# Designing a minibinder against a 3-hydroxyacyl-CoA dehydrogenase NAD-binding domain

The target was a 3-hydroxyacyl-CoA dehydrogenase NAD-binding domain-containing protein from Actinomycetes, possibly just one domain of it. The site combined an exposed strand edge with neighbouring helices and loops, and the binder was an 87-residue minibinder.

Target sequence: MKNLTVLGTGVLGSQIIFQAAYMGKHVVAYDIKDEILDKLPARWEYLRKGYKRDLPDATDEKLDAAVSRIRTSAGMAEALKDADIVIEAVPERLDIKQSTWKKVSDLAPAKSIFCTNSSTLLPSAM

Starting binder: GREFGFRATIDVERLPSGNILITVTAVEFDEDEDDEDFDEGVERRFAFVLVDDDNVLVILILISRSGRIKISIEEYPLEDLLAQADQ

The two are predicted to dock like this:
């Protein structure tokens, strides 16, 4: 399973994208507008500085390779076409998440595994 | 009792479509464990999942208030999680 699609490129999504690419995944970063996606190269430069500072195995060579495994798409069908894994990182609103998963169910390969992150700190917080 | 670290909980279900849905939640730990990770405390926790052949990788990323990063990875056999989904 090499192909990851991440839906949403905010703070959460961009961190997931960068880490997954660092671990060798080929990542499609999806968001709704090219204008949003065009800001991602600057985000990668910010994140790589932190990786070089804090991760002992991070080198410029590994980080260059990681960034090279990331591509962007504002088209959801194109972004999902070859996905082995789909991670949802859209805003924490029920209507947005439900709408997103309906589209993913229609567009993603039948083989793909869907992942979501719950933003609610969970039963231990009761 | 409840005994939690900065680990994640994993919930697995099989959707009517046949796809597997994995829901990952970073489990909040008490303040003492947060302090052990960073002197200035943890500002953000990200938990997500990758799948590698026979294993599910649970990745936890901790980011301190000053932007310091710690990454933890735990592996689980995919079969074990799928068996959980079929219950």
């Amino acid at each position: 399973m090499k192909n990851l699609t991440v839906l949403g490129t905010g703070v959460l999504g961009s961190q997931i994208i960068f880490q997954a690419a660092y671990m060798g995944k080929h990542v499609v970063a999806y968001d709704i507008k090219d204008e949003i996606l065009d800001k991602l190269p600057a985000r990668w430069e910010y994140l790589r500085k932190g990786y070089k500072r804090d991760l002992p195995d991070a080198t410029d060579e590994k980080l260059d390779a990681a960034v090279s495994r990331i591509r962007t798409s504002a088209g959801m069908a194109e972004a999902l076409k070859d996905a082995d894994i789909v991670i949802e990182a859209v805003p924490e609103r029920l209507d947005i998440k439900q709408s997103t998963w309906k589209k993913v169910s229609d567009l993603a390969p039948a083989k793909s595994i869907f992942c979501t992150n719950s933003s609610t700190l969970l039963p231990s917080a009761m | 009792g409840r005994e939690f670290g900065f680990r994640a909980t994993i919930d697995v279900e099989r959707l009517p479509s046949g796809n597997i849905l994995i829901t990952v939640t970073a489990v909040e730990f008490d303040e003492d464990e947060d302090d052990e990770d960073f002197d200035e405390g943890v500002e953000r926790r990200f938990a997500f999942v990758l799948v590698d052949d026979d294993n599910v990788l649970v990745i936890l990323i901790l980011i301190s208030r000053s932007g310091r990063i710690k990454i933890s990875i735990e592996e689980y056999p995919l079969e074990d999680l799928l068996a959980q989904a079929d219950q």

Nothing here was measured: the structures were predicted, and every effect on binding is a model's best guess. Each variant was built on the incumbent, the best design so far, and its edits were kept only if it ranked higher.

## 1. E28L/V51T

E28L/V51T left predicted affinity about the same. Binder Thr51 kept the backbone hydrogen bond to target Lys25 but lost valine's contacts with target Ile85 and Ile113. Binder Asp52 lost its salt bridge to Lys25, while Asp53 gained a hydrogen bond to the backbone of target Met1, perhaps compensating. Neither residue at position 28 engaged the target.

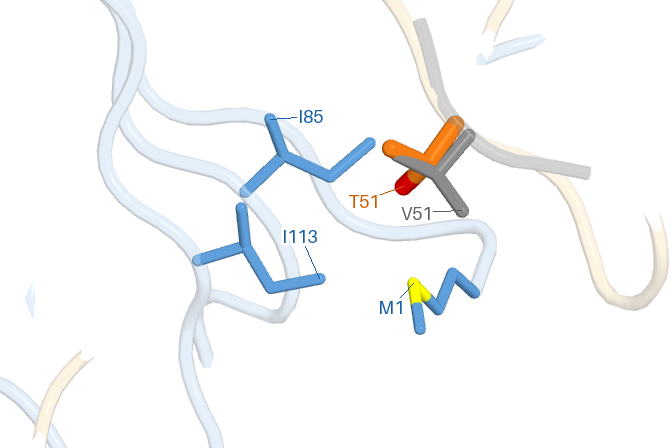
V51T beside target Met1, Ile85 and Ile113, with the old side chain gray, the new one orange and target residues blue. Each close-up shows one of several predicted models, with close polar atoms joined by dashes; some don't hold up in repeat predictions, and the text doesn't count them.

## 2. I20Y/L21N/A26P/R68K

I20Y/L21N/A26P/R68K ranked lower. Binder Leu21 had rested against target Trp101 and Phe114, which asparagine only grazed; a polar amide is probably a poor partner for that aromatic surface. Binder Tyr20 also lost the contact with target Ile113, and Lys68 lacked arginine's salt bridge to target Asp54, so the blame could not be assigned.

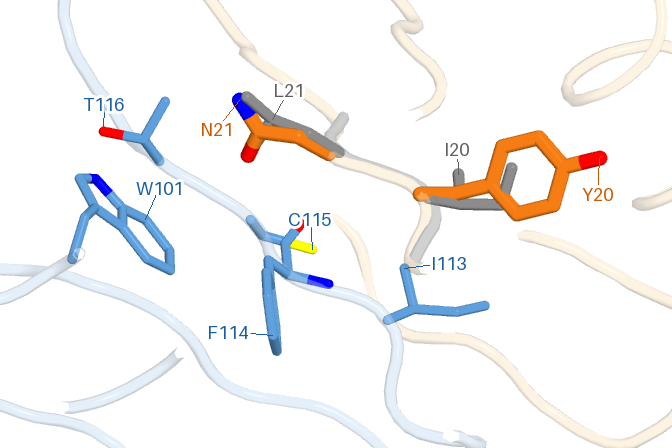
L21N and I20Y with target Trp101 and Ile113 through Thr116.

## 3. L21A/L50F/D52F/I73V

Predicted affinity fell with L21A/L50F/D52F/I73V. Binder Ala21 seemed too short to cover target Trp101 and Phe114. Binder Phe50 reached target Ile87, but Phe52 replaced the salt bridge to target Lys25 with nonpolar contact, and Val73 no longer met target Met23.

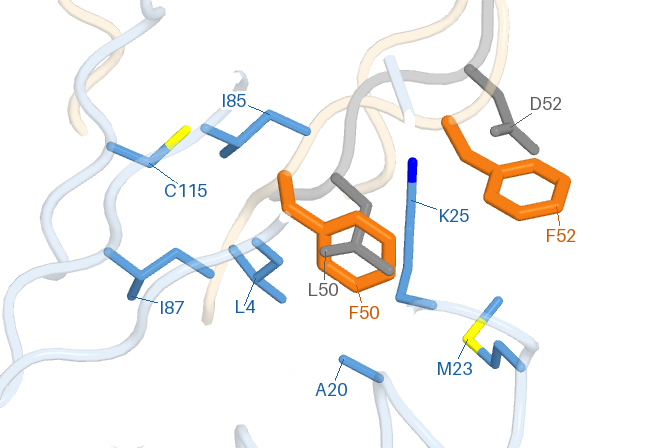
L50F and D52F among target Ala20, Met23, Lys25 and Ile87.

## 4. L15M/E28M/R68M/I71M

L15M/E28M/R68M/I71M was predicted to bind more weakly. Binder Ile71 had fitted against target Gln19, Tyr51 and Leu55, whereas the unbranched methionine retained only Gln19. Uncharged binder Met68 could not form the salt bridge to target Asp54. Both losses were plausible causes, since binder Met15 preserved the contact with target Phe114 and Met28 hardly reached the target.

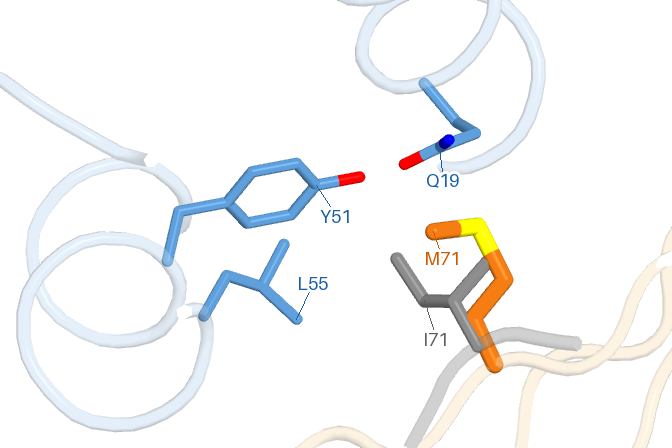
I71M next to target Gln19, Tyr51 and Leu55.

## 5. N19H/I73T

N19H/I73T ranked higher and became the incumbent. Binder Asn19 had touched target Phe114 and hydrogen-bonded to the backbone of Ala110 and Ser112. Histidine bonded to the Pro109 backbone instead and laid its ring against Ser105, Ala110, Ser112 and Phe114, which may have filled this polar corner better.

Binder Ser17 and Arg45 gained hydrogen bonds to target Ser105 and the Leu122 backbone, respectively, while Thr73 gave up the contact with target Met23. Neither edit was tested alone.

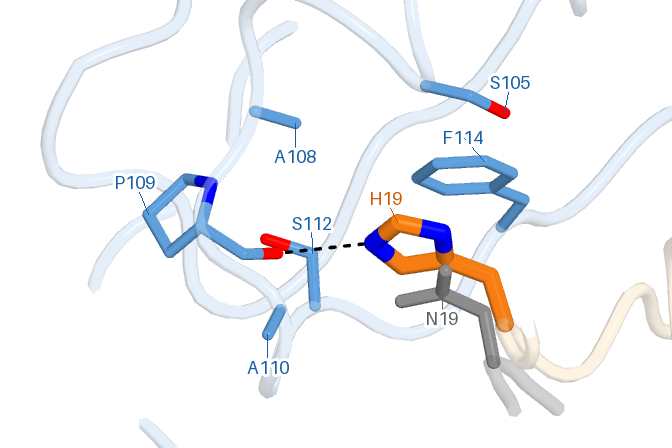
N19H with target Ser105, Pro109, Ala110, Ser112 and Phe114.

## 6. V51P/I69L

V51P/I69L made no real difference to the ranking. Binder Pro51 retained valine's hydrophobic partners and its backbone bond to target Lys25, and added target Cys115. Binder Leu69 stayed against target Tyr51 and Leu55, trading Gly50 for side-chain contact with Asp54. Binder Arg45 lost its hold on target Leu122, possibly offsetting any gain.

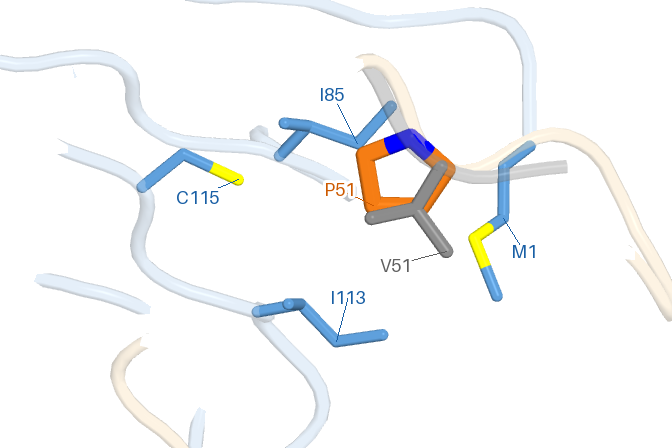
V51P against target Met1, Ile85, Ile113 and Cys115.

## 7. H19N/I20L

With H19N/I20L, predicted affinity held steady. Back at binder position 19, asparagine lost the contact with target Ser105 but hydrogen-bonded to Pro109, Ala110 and Ser112. Binder Leu20 kept the backbone pairing with target Phe114, and Val27 gained pairing with target Thr120 and Leu122. Histidine was evidently not essential in this setting.

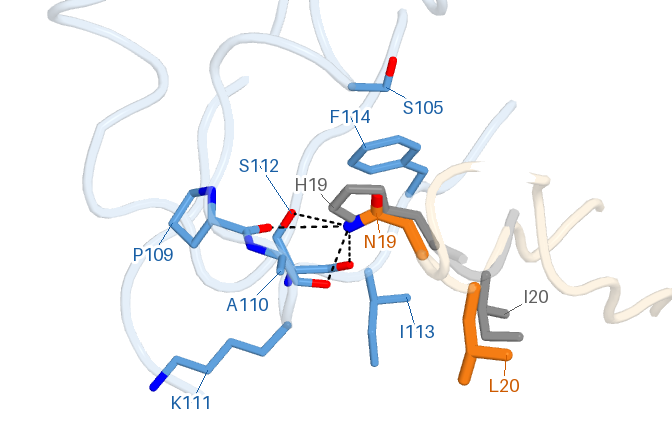
H19N and I20L along target Ser105 and Pro109 through Phe114.

## 8. I22A/V27M

I22A/V27M ranked level with the incumbent. Binder Ala22 lost the side-chain contact with target Ile113 but still paired with the backbone of Phe114 and Thr116, suggesting that the main chain did most of the work here. Binder Met27 lost valine's contact with target Leu122 at no evident cost.

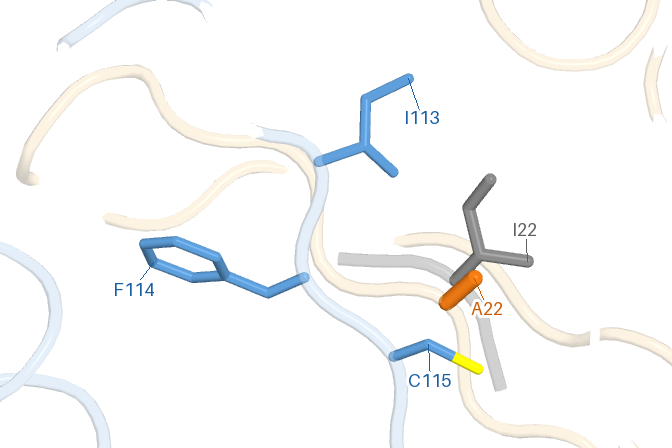
I22A beside target Ile113, Phe114 and Cys115.

## 9. L21F/I22K/F48M/V49F

Predicted affinity fell sharply with L21F/I22K/F48M/V49F. The contacts explained little, as all the edited positions kept most or all of their partners. Binder Lys22 put a charge beside hydrophobic target Ile113, and the larger Phe21 and Phe49 may have crowded the target strand. Binder Met48 still met target Ile16 and Gln19, though without an aromatic ring.

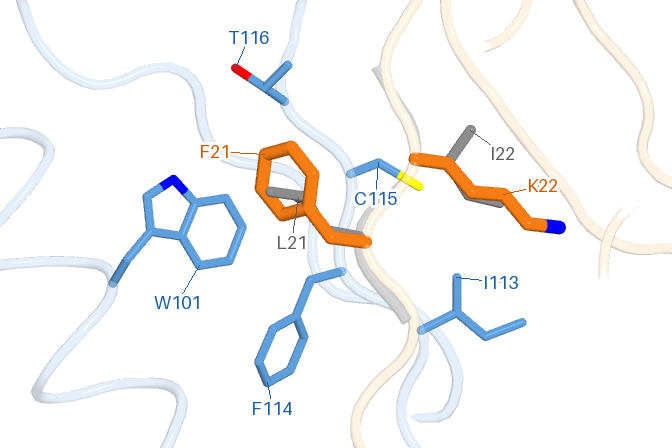
L21F and I22K facing target Trp101 and Ile113 through Thr116.

## 10. H19Y/F48W

H19Y/F48W ranked lower. Binder Tyr19 hydrogen-bonded to the backbone of target Ser105 and Ala108 instead of Pro109, while Trp48 extended to target Ala20 and Ile87. Meanwhile, binder Leu15 left target Phe114 and Ser17 lost its bond to Ser105. The larger rings may have gained contacts at the expense of the overall fit.

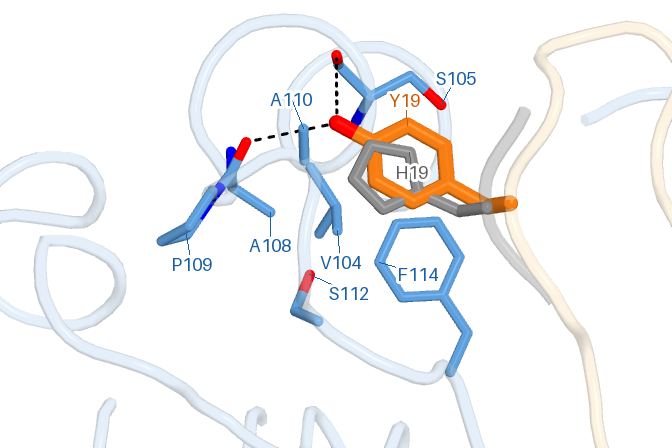
H19Y near target Ser105, Ala108, Pro109, Ala110 and Phe114.

## 11. R2P/I69L

R2P/I69L was predicted to bind about as tightly as the incumbent. Binder Pro2 dropped arginine's interactions with target Asp54, and Arg45 let go of target Leu122. Binder Leu69 kept all of isoleucine's partners and added side-chain contact with Asp54. As in variant 6, either branched side chain appeared acceptable there.

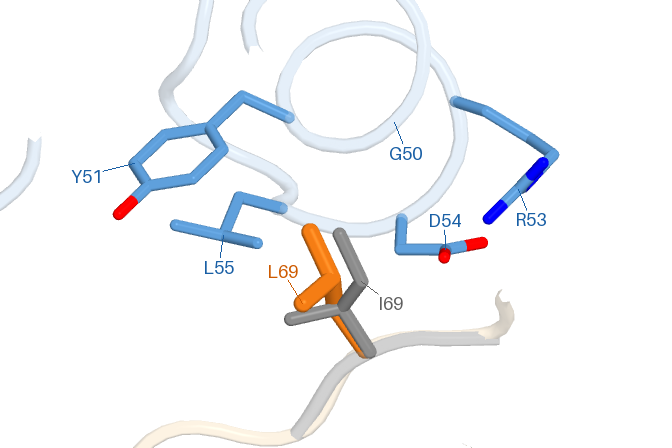
I69L with target Gly50, Tyr51, Asp54 and Leu55.

## 12. V24H/R45I/F48S/R68P

V24H/R45I/F48S/R68P lowered predicted affinity. Binder His24 paired with the backbone of target Thr116 and Ser118, and Ile45 touched target Leu121 in place of Leu122 and Pro123. The small binder Ser48 lost target Gln19, and Pro68 lost the salt bridge to target Asp54. These last changes seemed likelier causes, since the Leu122 interactions had been lost before without penalty.

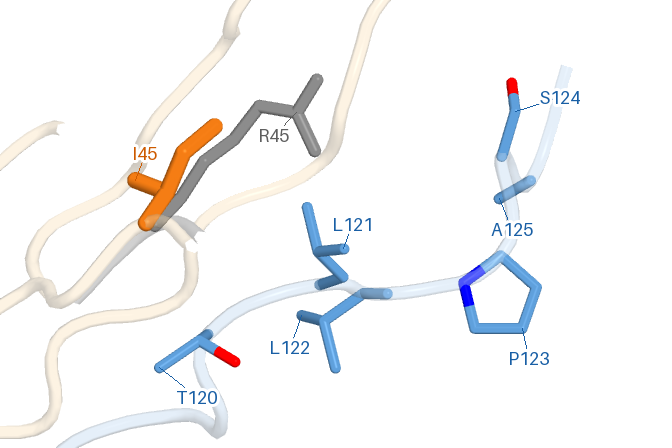
R45I alongside target Leu121, Leu122 and Pro123.

## 13. I20L/L21M/D39A/V51P

I20L/L21M/D39A/V51P was predicted to bind more tightly and took over as incumbent. Binder Met21 stayed against target Trp101, Phe114 and Thr116, where a flexible hydrophobic chain should fit well. Binder Pro51 exchanged target Met1 for Cys115, Leu20 kept its backbone pairing, and Ala39 made no lasting contact.

I20L and V51P had each appeared in variants that ranked level, so the gain may have come from L21M, D39A or the combination. The contacts did not settle it.

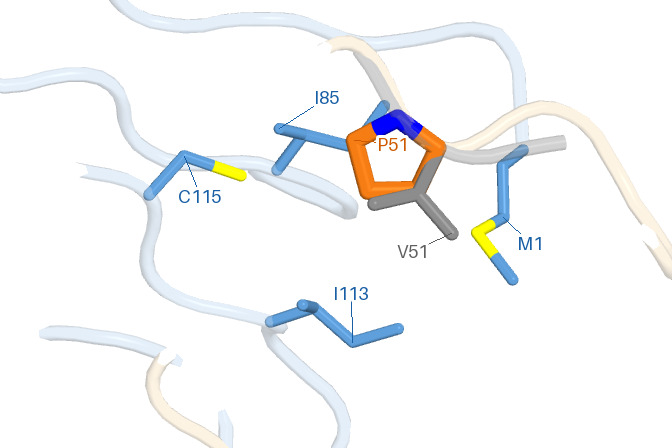
V51P among target Met1, Ile85, Ile113 and Cys115.

## 14. A26L/L50M/D53Q/L57A

A26L/L50M/D53Q/L57A ranked far lower. The binder shifted on the target, and its Met50 met target Ile113 instead of Ala20, Met23 and Lys25. Binder Gln53 lost the hydrogen bond to the target Met1 backbone, and His19 lost its bond to target Pro109. Leu50 may have helped seat the binder, although the edits at positions 26 and 57 could also have disturbed its fold.

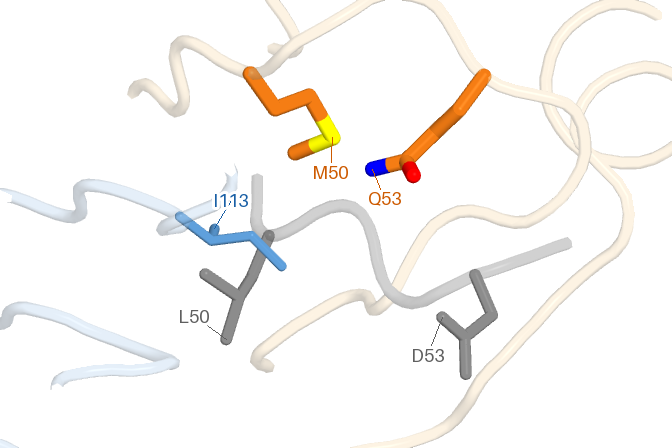
L50M and D53Q with target Ile113, the old binder overlaid on the new pose.

## 15. A47D/L50V/D52S/G67A

A steep fall in predicted affinity followed A47D/L50V/D52S/G67A. The shorter binder Val50 only brushed target Ala20 and Lys25 and lost Met23, while Ser52 gave up the salt bridge to Lys25. Binder Asp47 and Ala67 kept their backbone bonds to target Asn117 and Arg53, but may have brought an awkward charge and unwanted bulk, respectively.

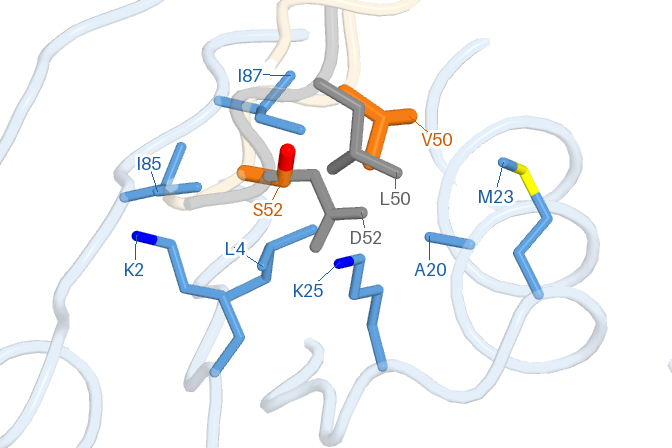
L50V and D52S near target Leu4, Ala20, Met23 and Lys25.

## 16. F48T/G67K

F48T/G67K was predicted to bind much more weakly. Binder Thr48 kept target Ile16 and reached Ile87 but lost Gln19, and nearby binder Phe46 and Leu50 lost target Val11 and Lys25, respectively. Binder Lys67 kept the backbone bond to target Arg53, yet placed a like charge near it. Both variants that replaced Gly67 fared badly, hinting at a need for glycine, though neither isolated that change.

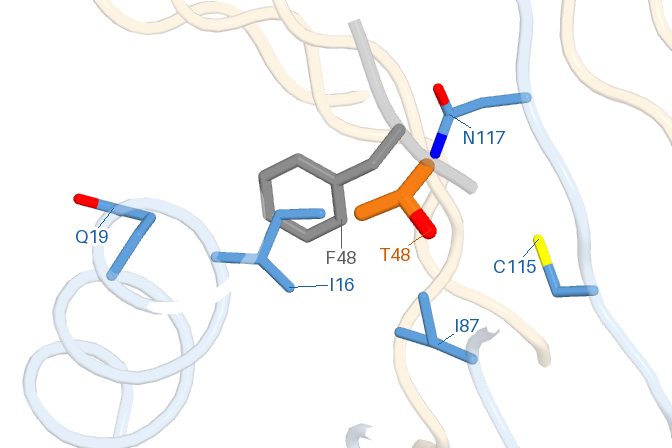
F48T with target Ile16, Gln19 and Ile87.

## What this target wants from a binder

The best design was variant 13, which carried N19H/I20L/L21M/D39A/V51P/I73T, ranked higher than the start and had a confidently predicted interface.

Final binder: GREFGFRATIDVERLPSGHLMITVTAVEFDEDEDDEDFAEGVERRFAFVLPDDDNVLVILILISRSGRIKISTEEYPLEDLLAQADQ

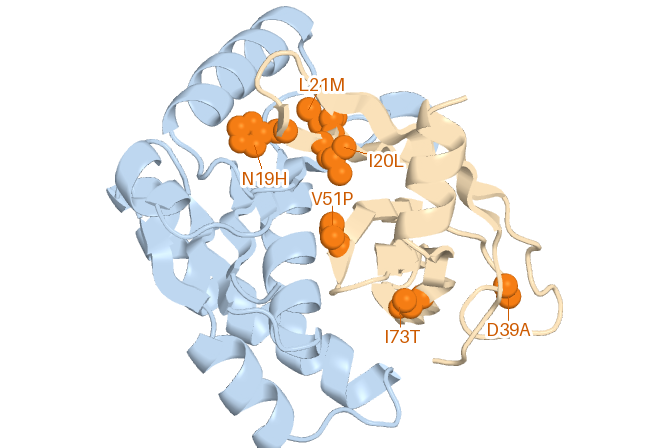
The final complex, with the target pale blue, the binder pale orange and side chains that differ from the start as orange spheres.

The predictions favored a binder whose residues 20, 22 and 24 paired through their backbone with target Phe114, Thr116 and Ser118. Along that strand, they favored histidine or asparagine at 19 and methionine or leucine at 21, against target Trp101 and Phe114. Position 22 tolerated alanine, and 51 took valine, proline or threonine.

Against the target's helices, the favored binder residues were Phe48 by Ile16 and Gln19, Leu50 by Ala20 and Met23, isoleucine or leucine at 69 by Tyr51, and Ile71 by Tyr51 and Leu55. Gly67 and Arg68, with its salt bridge to target Asp54, also looked worth keeping. Every variant that replaced binder residue 48, 50, 67 or 68 ranked lower, though always alongside other edits.

On that evidence, the predictions argued against small or polar side chains at binder positions 21 and 48, a charge at 22 or 47, and larger aromatics introduced at 19, 21 or 48 through 50. Extra contacts alone did not reliably raise predicted affinity.